# Nanobody design against methylmalonyl-CoA epimerase

The target is methylmalonyl-CoA epimerase.

Target sequence: MITGLDHVAIAVSSIEEARTFYEKLGLEITAIEVVEHEGVRVAMIPCGGTRIELLEPLSGDSPVGRFLERRGPGVHHLCMRSDDIHEDDAKLREDGLSLLRGRPGPGAEGATGQVLPPKSAGGVRRELSEPAR

Starting nanobody, numbered sequentially: QVQLQESGGGLVQAGGSLRLSCAASGSILSIDSVGWYRQAPGKEREFVAAIFEDGGTNYADSVKGRFTISRDNAKNTVYLQMNSLKPEDTAVYYCAVHLPGGSFKTYWGQGTQVTVSS

The predicted pose of the binder on its target:
């Protein structure tokens, strides 16, 4: 069962420009990370029980860079939390949805994860994550 | 737990070649972005090469033209072909992934030693 929203990742051309809107709302960037193997610079913005991630491409040839070229700034993906990812995965497959992994596998911080490409998820990439206990 | 296993390191003479492999449980290396980093004694870990989820690649300037990253989806394995090796390429080489969900955290393998003698 889906228990919440873990984060929303937003593709932006510039973290420095995009951050102003969130700061005016009283939110703050708590971390900025460069992740070369993803081709991105990521700003973390806690927001209630979830997190906003601003994704700035390191180059136009990165996945986020290509996203910006084709679609402009906007929501790149959503990550939803599950309390039983194997059950949720089975339901999605039973309904005929295509998933990137053959079955749920390793996720961040000991979690178990699955990915729905935009075609299977109403035009926005979705991640499912069952946190480690 | 994620388990990344590097292999293929060793001792090689300058001008030689090595092919490193990174294997993992599950399908994570077939669909996720994967990087190679290296760390020489007394230095910070540095980026070497990446293969992105969409098949694009990127290389550090110091290795461009000499190193090639590739992925074999059938074997769930990522390779780093290292040609024209130089003594300054001597380091422990790590494969790394970002996994879906949670925070942007890099998951590292245990590393494989590459030593290039003159």
């Amino acid at each position: 069962m889906i228990t919440g929203l873990d984060h929303v990742a937003i593709a932006v051309s510039s973290i420095e420009e995009a951050r102003t809107f969130y700061e005016k709302l009283g939110l703050e960037i708590t971390a900025i990370e460069v992740v070369e193997h993803e081709g991105v610079r990521v700003a973390m913005i806690p927001c209630g029980g979830t997190r906003i991630e601003l994704l700035e491409p390191l180059s136009g040839d990165s996945p986020v860079g290509r996203f910006l070229e084709r679609r402009g700034p906007g929501v790149h993906h959503l990550c939803m939390r599950s309390d039983d990812i194997h059950e949720d995965d089975a339901k999605l497959r039973e309904d005929g949805l295509s998933l990137l992994r053959g079955r749920p596998g390793p996720g961040a911080e000991g979690a178990t994860g699955q990915v729905l490409p935009p075609k299977s998820a109403g035009g926005v990439r979705r991640e499912l994550s069952e946190p480690a206990r | 737990q994620v388990q990344l296993q590097e292999s293929g390191g060793g001792l090689v003479q300058a001008g030689g070649s090595l092919r490193l492999s990174c294997a993992a449980s599950g399908s994570i290396l077939s669909i996720d972005s994967v990087g190679w980093y290296r760390q020489a004694p007394g230095k910070e870990r540095e980026f070497v090469a990446a293969i992105f989820e969409d098949g694009g690649t990127n290389y550090a300037d110091s290795v461009k033209g000499r190193f090639t990253i590739s992925r074999d989806n059938a074997k769930n394995t990522v390779y780093l072909q290292m040609n024209s090796l130089k003594p300054e390429d001597t380091a422990v080489y790590y494969c790394a992934v970002h996994l879906p969900g949670g925070s942007f955290k890099t998951y590292w393998g245990q590393g494989t030693q590459v030593t290039v003698s003159s």

All structures and effects on binding described here come from computation, not experiment.

## Step 1: L99P and T106A

With L99P and T106A in CDR3, the nanobody is a far poorer predicted binder than the starting design, the initial baseline. Its Leu99 lies against target Pro106, Gly107 and Ala108, and its Thr106 against target His37. The variant has no reliable pose; proline may distort the loop while alanine removes packing.

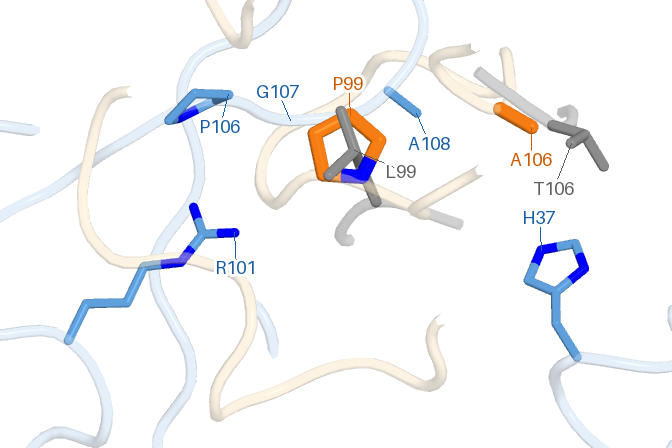
L99P and T106A overlaid on the baseline pose near target His37 and Pro106 to Ala108, with old side chains gray, new ones orange and target residues blue. The close-ups each come from a single predicted structure, whose polar contacts are dashed; a bond that most other predictions lack is treated as absent in the text.

## Step 2: L99F and S103T

Combining L99F and S103T gives far weaker predicted binding. These CDR3 replacements enlarge Leu99 and add a branch to Ser103, which hydrogen-bonds to target Glu109. Crowding is plausible, but the variant's placement is too uncertain to tell.

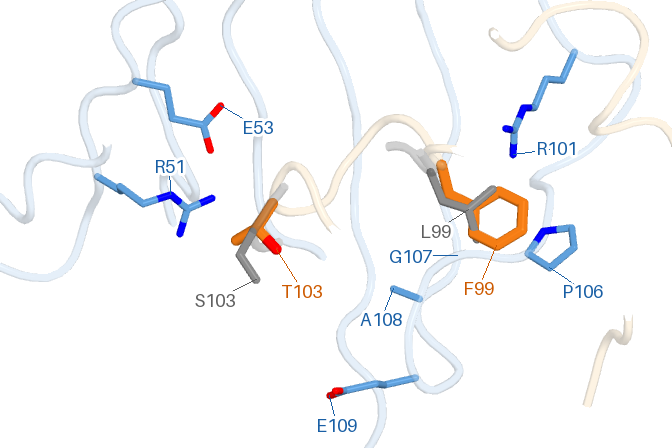
L99F and S103T with target Pro106 to Glu109.

## Step 3: F52A and A96D

The F52A, A96D variant is predicted to bind far more weakly. In the baseline, CDR2's Phe52 covers target His37, Glu38, Gly39, Ser62 and Pro63, while binder Ala96 only grazes target His37. No dependable pose emerges. Losing the ring or introducing a possibly buried charge could each be responsible.

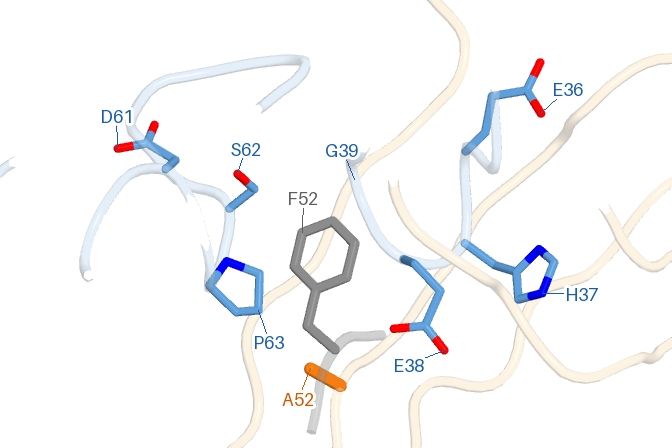
F52A overlaid on the baseline pose near target His37, Glu38, Ser62 and Pro63.

## Step 4: S33D and D54H

S33D with D54H makes a much poorer predicted binder. The first puts an acid where CDR1's Ser33 hydrogen-bonds to target Glu38; the second removes the CDR2 acid paired with target Arg66. Both look electrostatically unfavorable, though there is no trustworthy pose to confirm this.

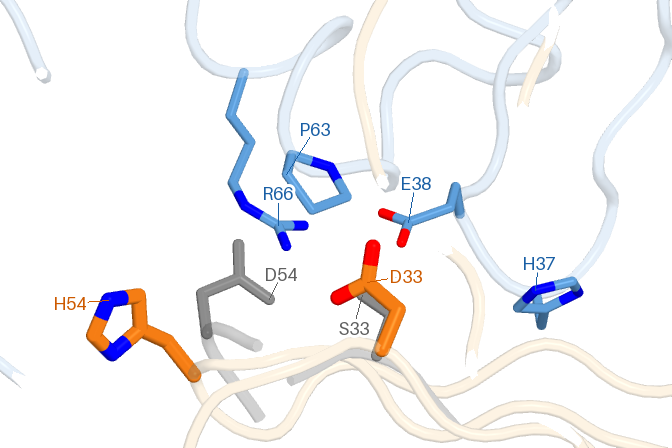
S33D and D54H overlaid on the baseline pose near target Glu38 and Arg66.

## Step 5: I31V and H98R

The design carrying I31V and H98R is predicted to bind more tightly and becomes the baseline. Binder His98 rests against target Glu38 and makes a backbone hydrogen bond with target His37. Arg98 gives up that bond but forms a salt bridge to Glu38. Since CDR1's smaller Val31 loosens contact with target Leu100 and Arg101, the charge pair is the likelier explanation, although neither replacement is tested alone.

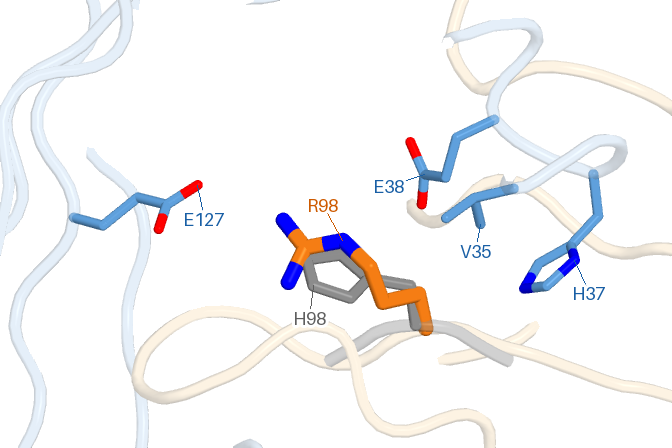
H98R with target Val35, His37, Glu38 and Glu127.

## Step 6: D54E and G102A

Adding D54E and G102A yields a poorer predicted binder. Binder Glu54 keeps the salt bridge to target Arg66, but Ala102 lacks the glycine's backbone hydrogen bond to target Arg51. Binder Ser103 switches from target Glu109 to target Glu53, and binder Asp32 loses its bridge to target Arg101, suggesting that the loops shift.

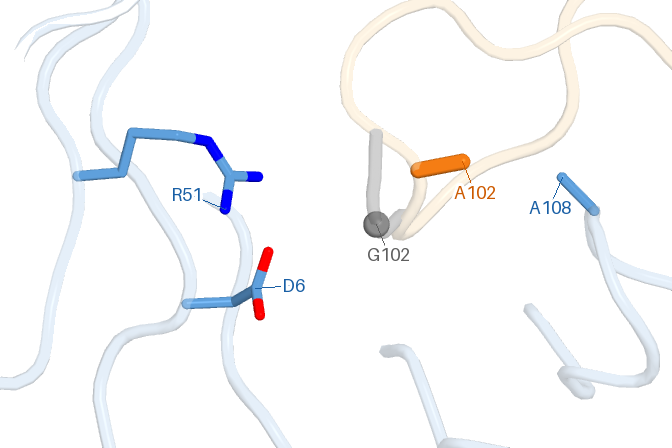
G102A with target Asp6, Arg51 and Ala108.

## Step 7: L99R and G102Y

Predicted binding is also weaker with L99R and G102Y. Binder Arg99 loses the leucine's contact with target Pro106 and Gly107 and only brushes target Glu109. Binder Tyr102 reaches target Ala111 but drops the bond to target Arg51. The backbone hydrogen bond between binder Pro100 and target Ala108 also disappears, so the larger residues probably unseat CDR3.

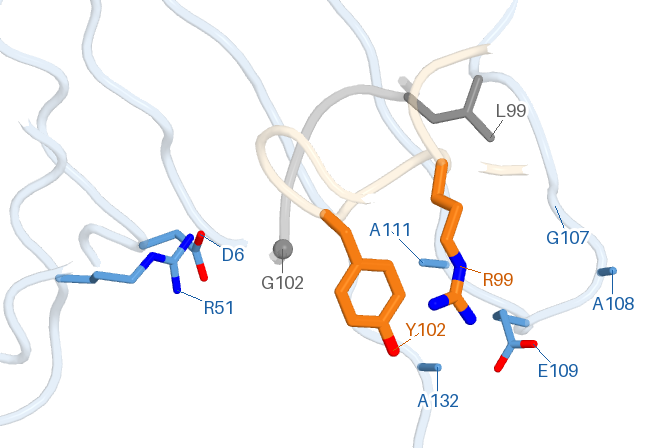
L99R and G102Y with target Arg51, Gly107, Glu109 and Ala111.

## Step 8: D32Y and F104P

D32Y and F104P together produce a far better predicted binder, which becomes the baseline. In CDR1, Tyr32 exchanges the aspartate's salt bridge to target Arg101 for a hydrogen bond and packing against it, and also reaches target Val115. Binder Val31 now meets both residues too.

In CDR3, Phe104 touches target Val35, Val42, Met44 and Glu53, whereas Pro104 sits against target Met44 and Arg51. Binder Arg98 gains a salt bridge to target Glu33, while binder Leu99 leaves target Pro106. Fuller CDR1 packing and a stiffer CDR3 may both contribute.

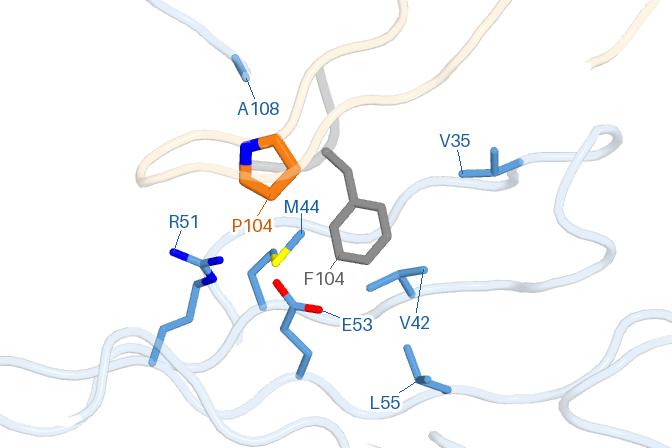
F104P with target Val35, Val42, Met44, Arg51 and Glu53.

## Step 9: F52Y and L99T

With F52Y and L99T, the design is predicted to bind far more weakly. Binder Tyr52 touches the same residues as the phenylalanine, and binder Thr99 trades packing against target Ala108 for a hydrogen bond to its backbone. Binder Arg98 loses its bridge to target Glu33, but these changes hardly explain so large a decline.

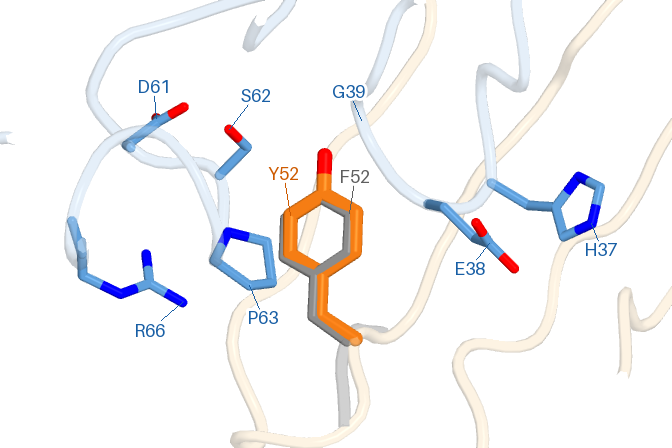
F52Y with target His37, Glu38, Gly39, Ser62 and Pro63.

## Step 10: Y32R and R98K

Y32R paired with R98K is a far poorer predicted binder. Binder Arg32 abandons target Arg101 and Val115 to pair with target Glu38 and Glu127, close to the like charge of target Arg125. Binder Lys98 still touches target Val35 and Glu38 but bridges to neither Glu33 nor Glu38. Binder Val31 also loses packing, and the new charge pairs apparently cannot compensate.

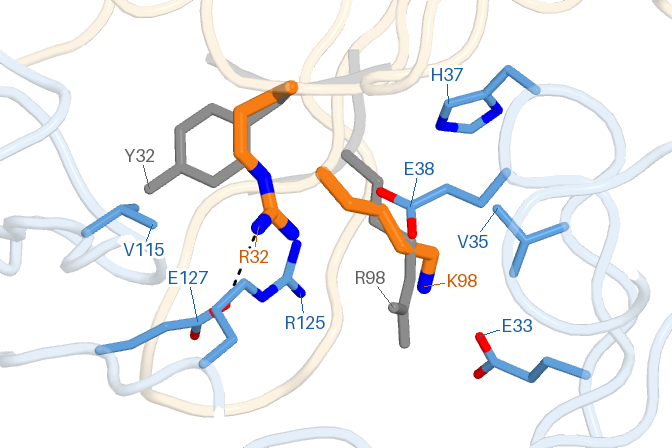
Y32R and R98K with target Glu33, Glu38, Val115, Arg125 and Glu127.

## Step 11: A96M and T106L

Predicted binding becomes much weaker with A96M and T106L. Binder Met96 presses against target His37, while Leu106 loses the threonine's contact with it. Framework Tyr37 loses its hydrogen bond and packing with that histidine, and binder Tyr32 its bond to target Arg101. The added bulk may displace the histidine from its seat.

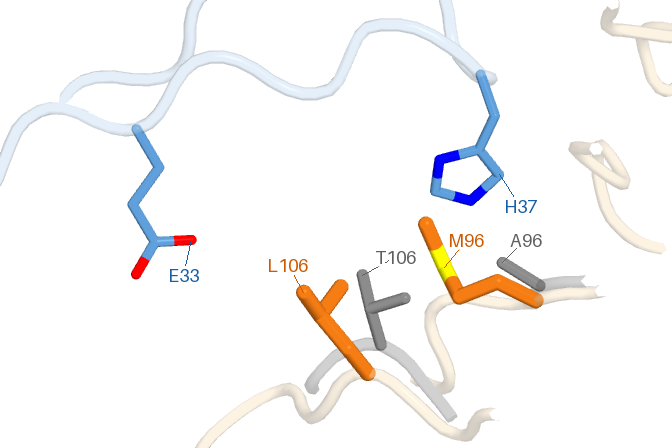
A96M and T106L with target Glu33 and His37.

## Step 12: F52S and K105R

The F52S, K105R combination is a much poorer predicted binder. Binder Arg105 preserves the lysine's salt bridge to target Glu109, but Ser52 merely skims target Pro63 and Arg66. Losing the ring's broad contact is the likelier cause, though binder Tyr32 also loses its bond to target Arg101.

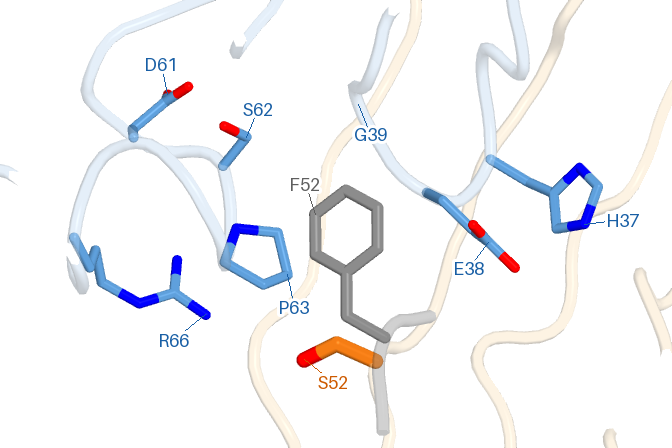
F52S with target His37, Glu38, Ser62, Pro63 and Arg66.

## Step 13: G56D and Y107L

G56D and Y107L leave the design predicted to bind far more weakly. CDR2's Asp56, like the glycine, scarcely reaches target Arg66 and forms no salt bridge. Binder Tyr107 lies against target Ala108 and hydrogen-bonds to the backbone of target Glu109; leucine, shorter and without a hydroxyl, holds neither contact. Binder Tyr32 again loses its bond to target Arg101.

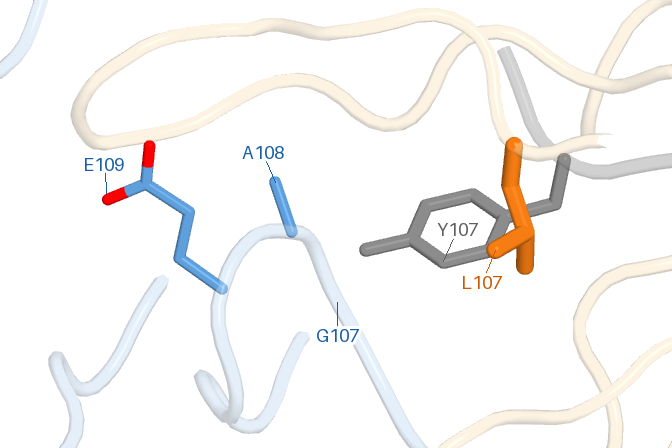
Y107L with target Gly107, Ala108 and Glu109.

## Step 14: G102Q and Y107T

A variant with G102Q and Y107T is a poorer predicted binder. Binder Gln102 keeps the backbone bond to target Arg51 and adds contact with target Pro131, so that bond does not strictly require glycine. Binder Thr107 makes no lasting contact, again suggesting that the tyrosine matters. Binder Arg98 also lets go of target Glu33, and Pro104 of target Met44.

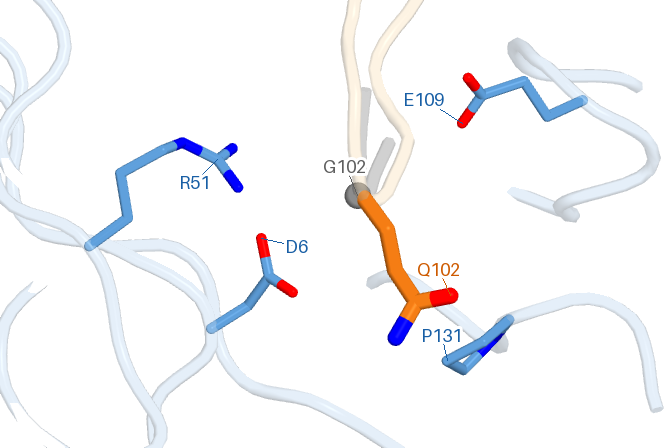
G102Q with target Arg51, Glu109 and Pro131.

## Step 15: I28F and V31I

Changing CDR1 with I28F and V31I gives weaker predicted binding. Binder Phe28 meets target Pro106 more fully than isoleucine does. However, binder Ile31 keeps only target Arg101, whereas valine also touches target Leu100 and Val115. The bulkier pair may fit this patch less closely.

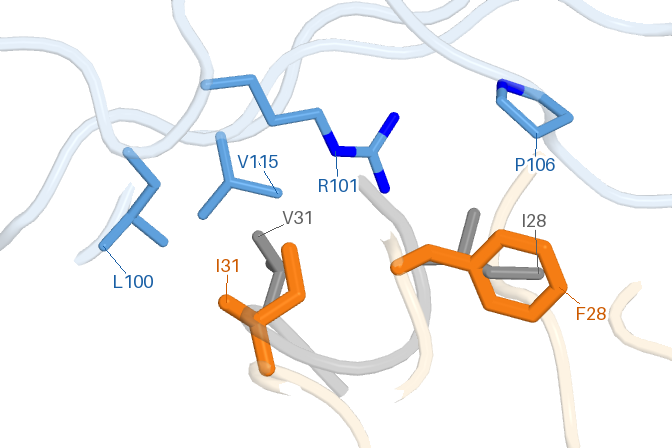
I28F and V31I with target Leu100, Arg101, Pro106 and Val115.

## Step 16: G35S and G102V

With G35S and G102V, the nanobody is a far poorer predicted binder. Its Gly35 lies at the fringe of target His37, and its Gly102 bonds to target Arg51. The variant cannot be placed with confidence; side chains here may crowd the histidine or restrict the CDR3 backbone.

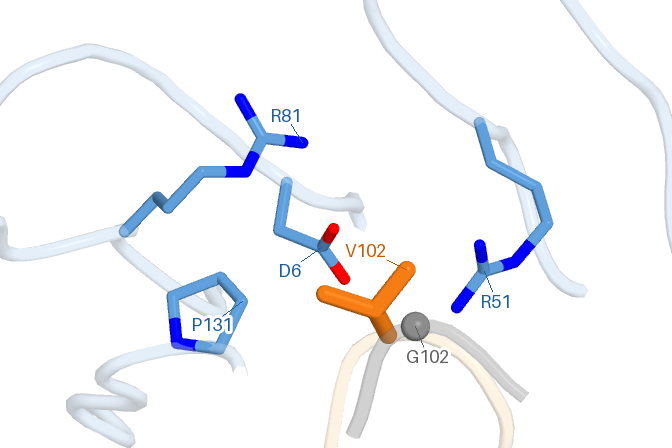
G102V with target Asp6, Arg51 and Pro131.

## What the predictions favor

The best design comes from step 8 and carries I31V, D32Y, H98R and F104P. It is predicted to bind far more tightly than the start, with a confidently modelled interface.

Final sequence: QVQLQESGGGLVQAGGSLRLSCAASGSILSVYSVGWYRQAPGKEREFVAAIFEDGGTNYADSVKGRFTISRDNAKNTVYLQMNSLKPEDTAVYYCAVRLPGGSPKTYWGQGTQVTVSS

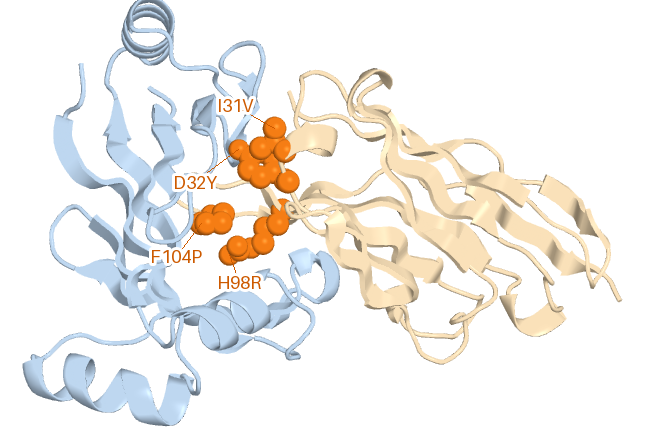
The final complex, with the target pale blue, the binder pale orange and side chains that differ from the start as orange spheres.

Every step changes two residues, so preferences at single positions are inferences. Around target Glu33 to Gly39, the predictions favor arginine at binder position 98 to pair with the acids, and binder Tyr37 and Thr106 beside target His37. Binder Phe52 extends the packing to target Pro63, and Asp54 complements target Arg66.

Target Leu100, Arg101 and Val115 favor compact Val31 alongside aromatic, hydrogen-bonding Tyr32 on the binder. Target Gly107 to Glu109 suits binder Leu99, the Pro100 backbone, basic Lys105 and Tyr107. Near target Met44 and Arg51, the favored CDR3 has Gly102 and Pro104.

The predictions argue against bulk or charge at binder position 96, an acid facing target Glu38, a positive charge near target Arg125, and replacing binder Phe52, Leu99, Gly102 or Tyr107.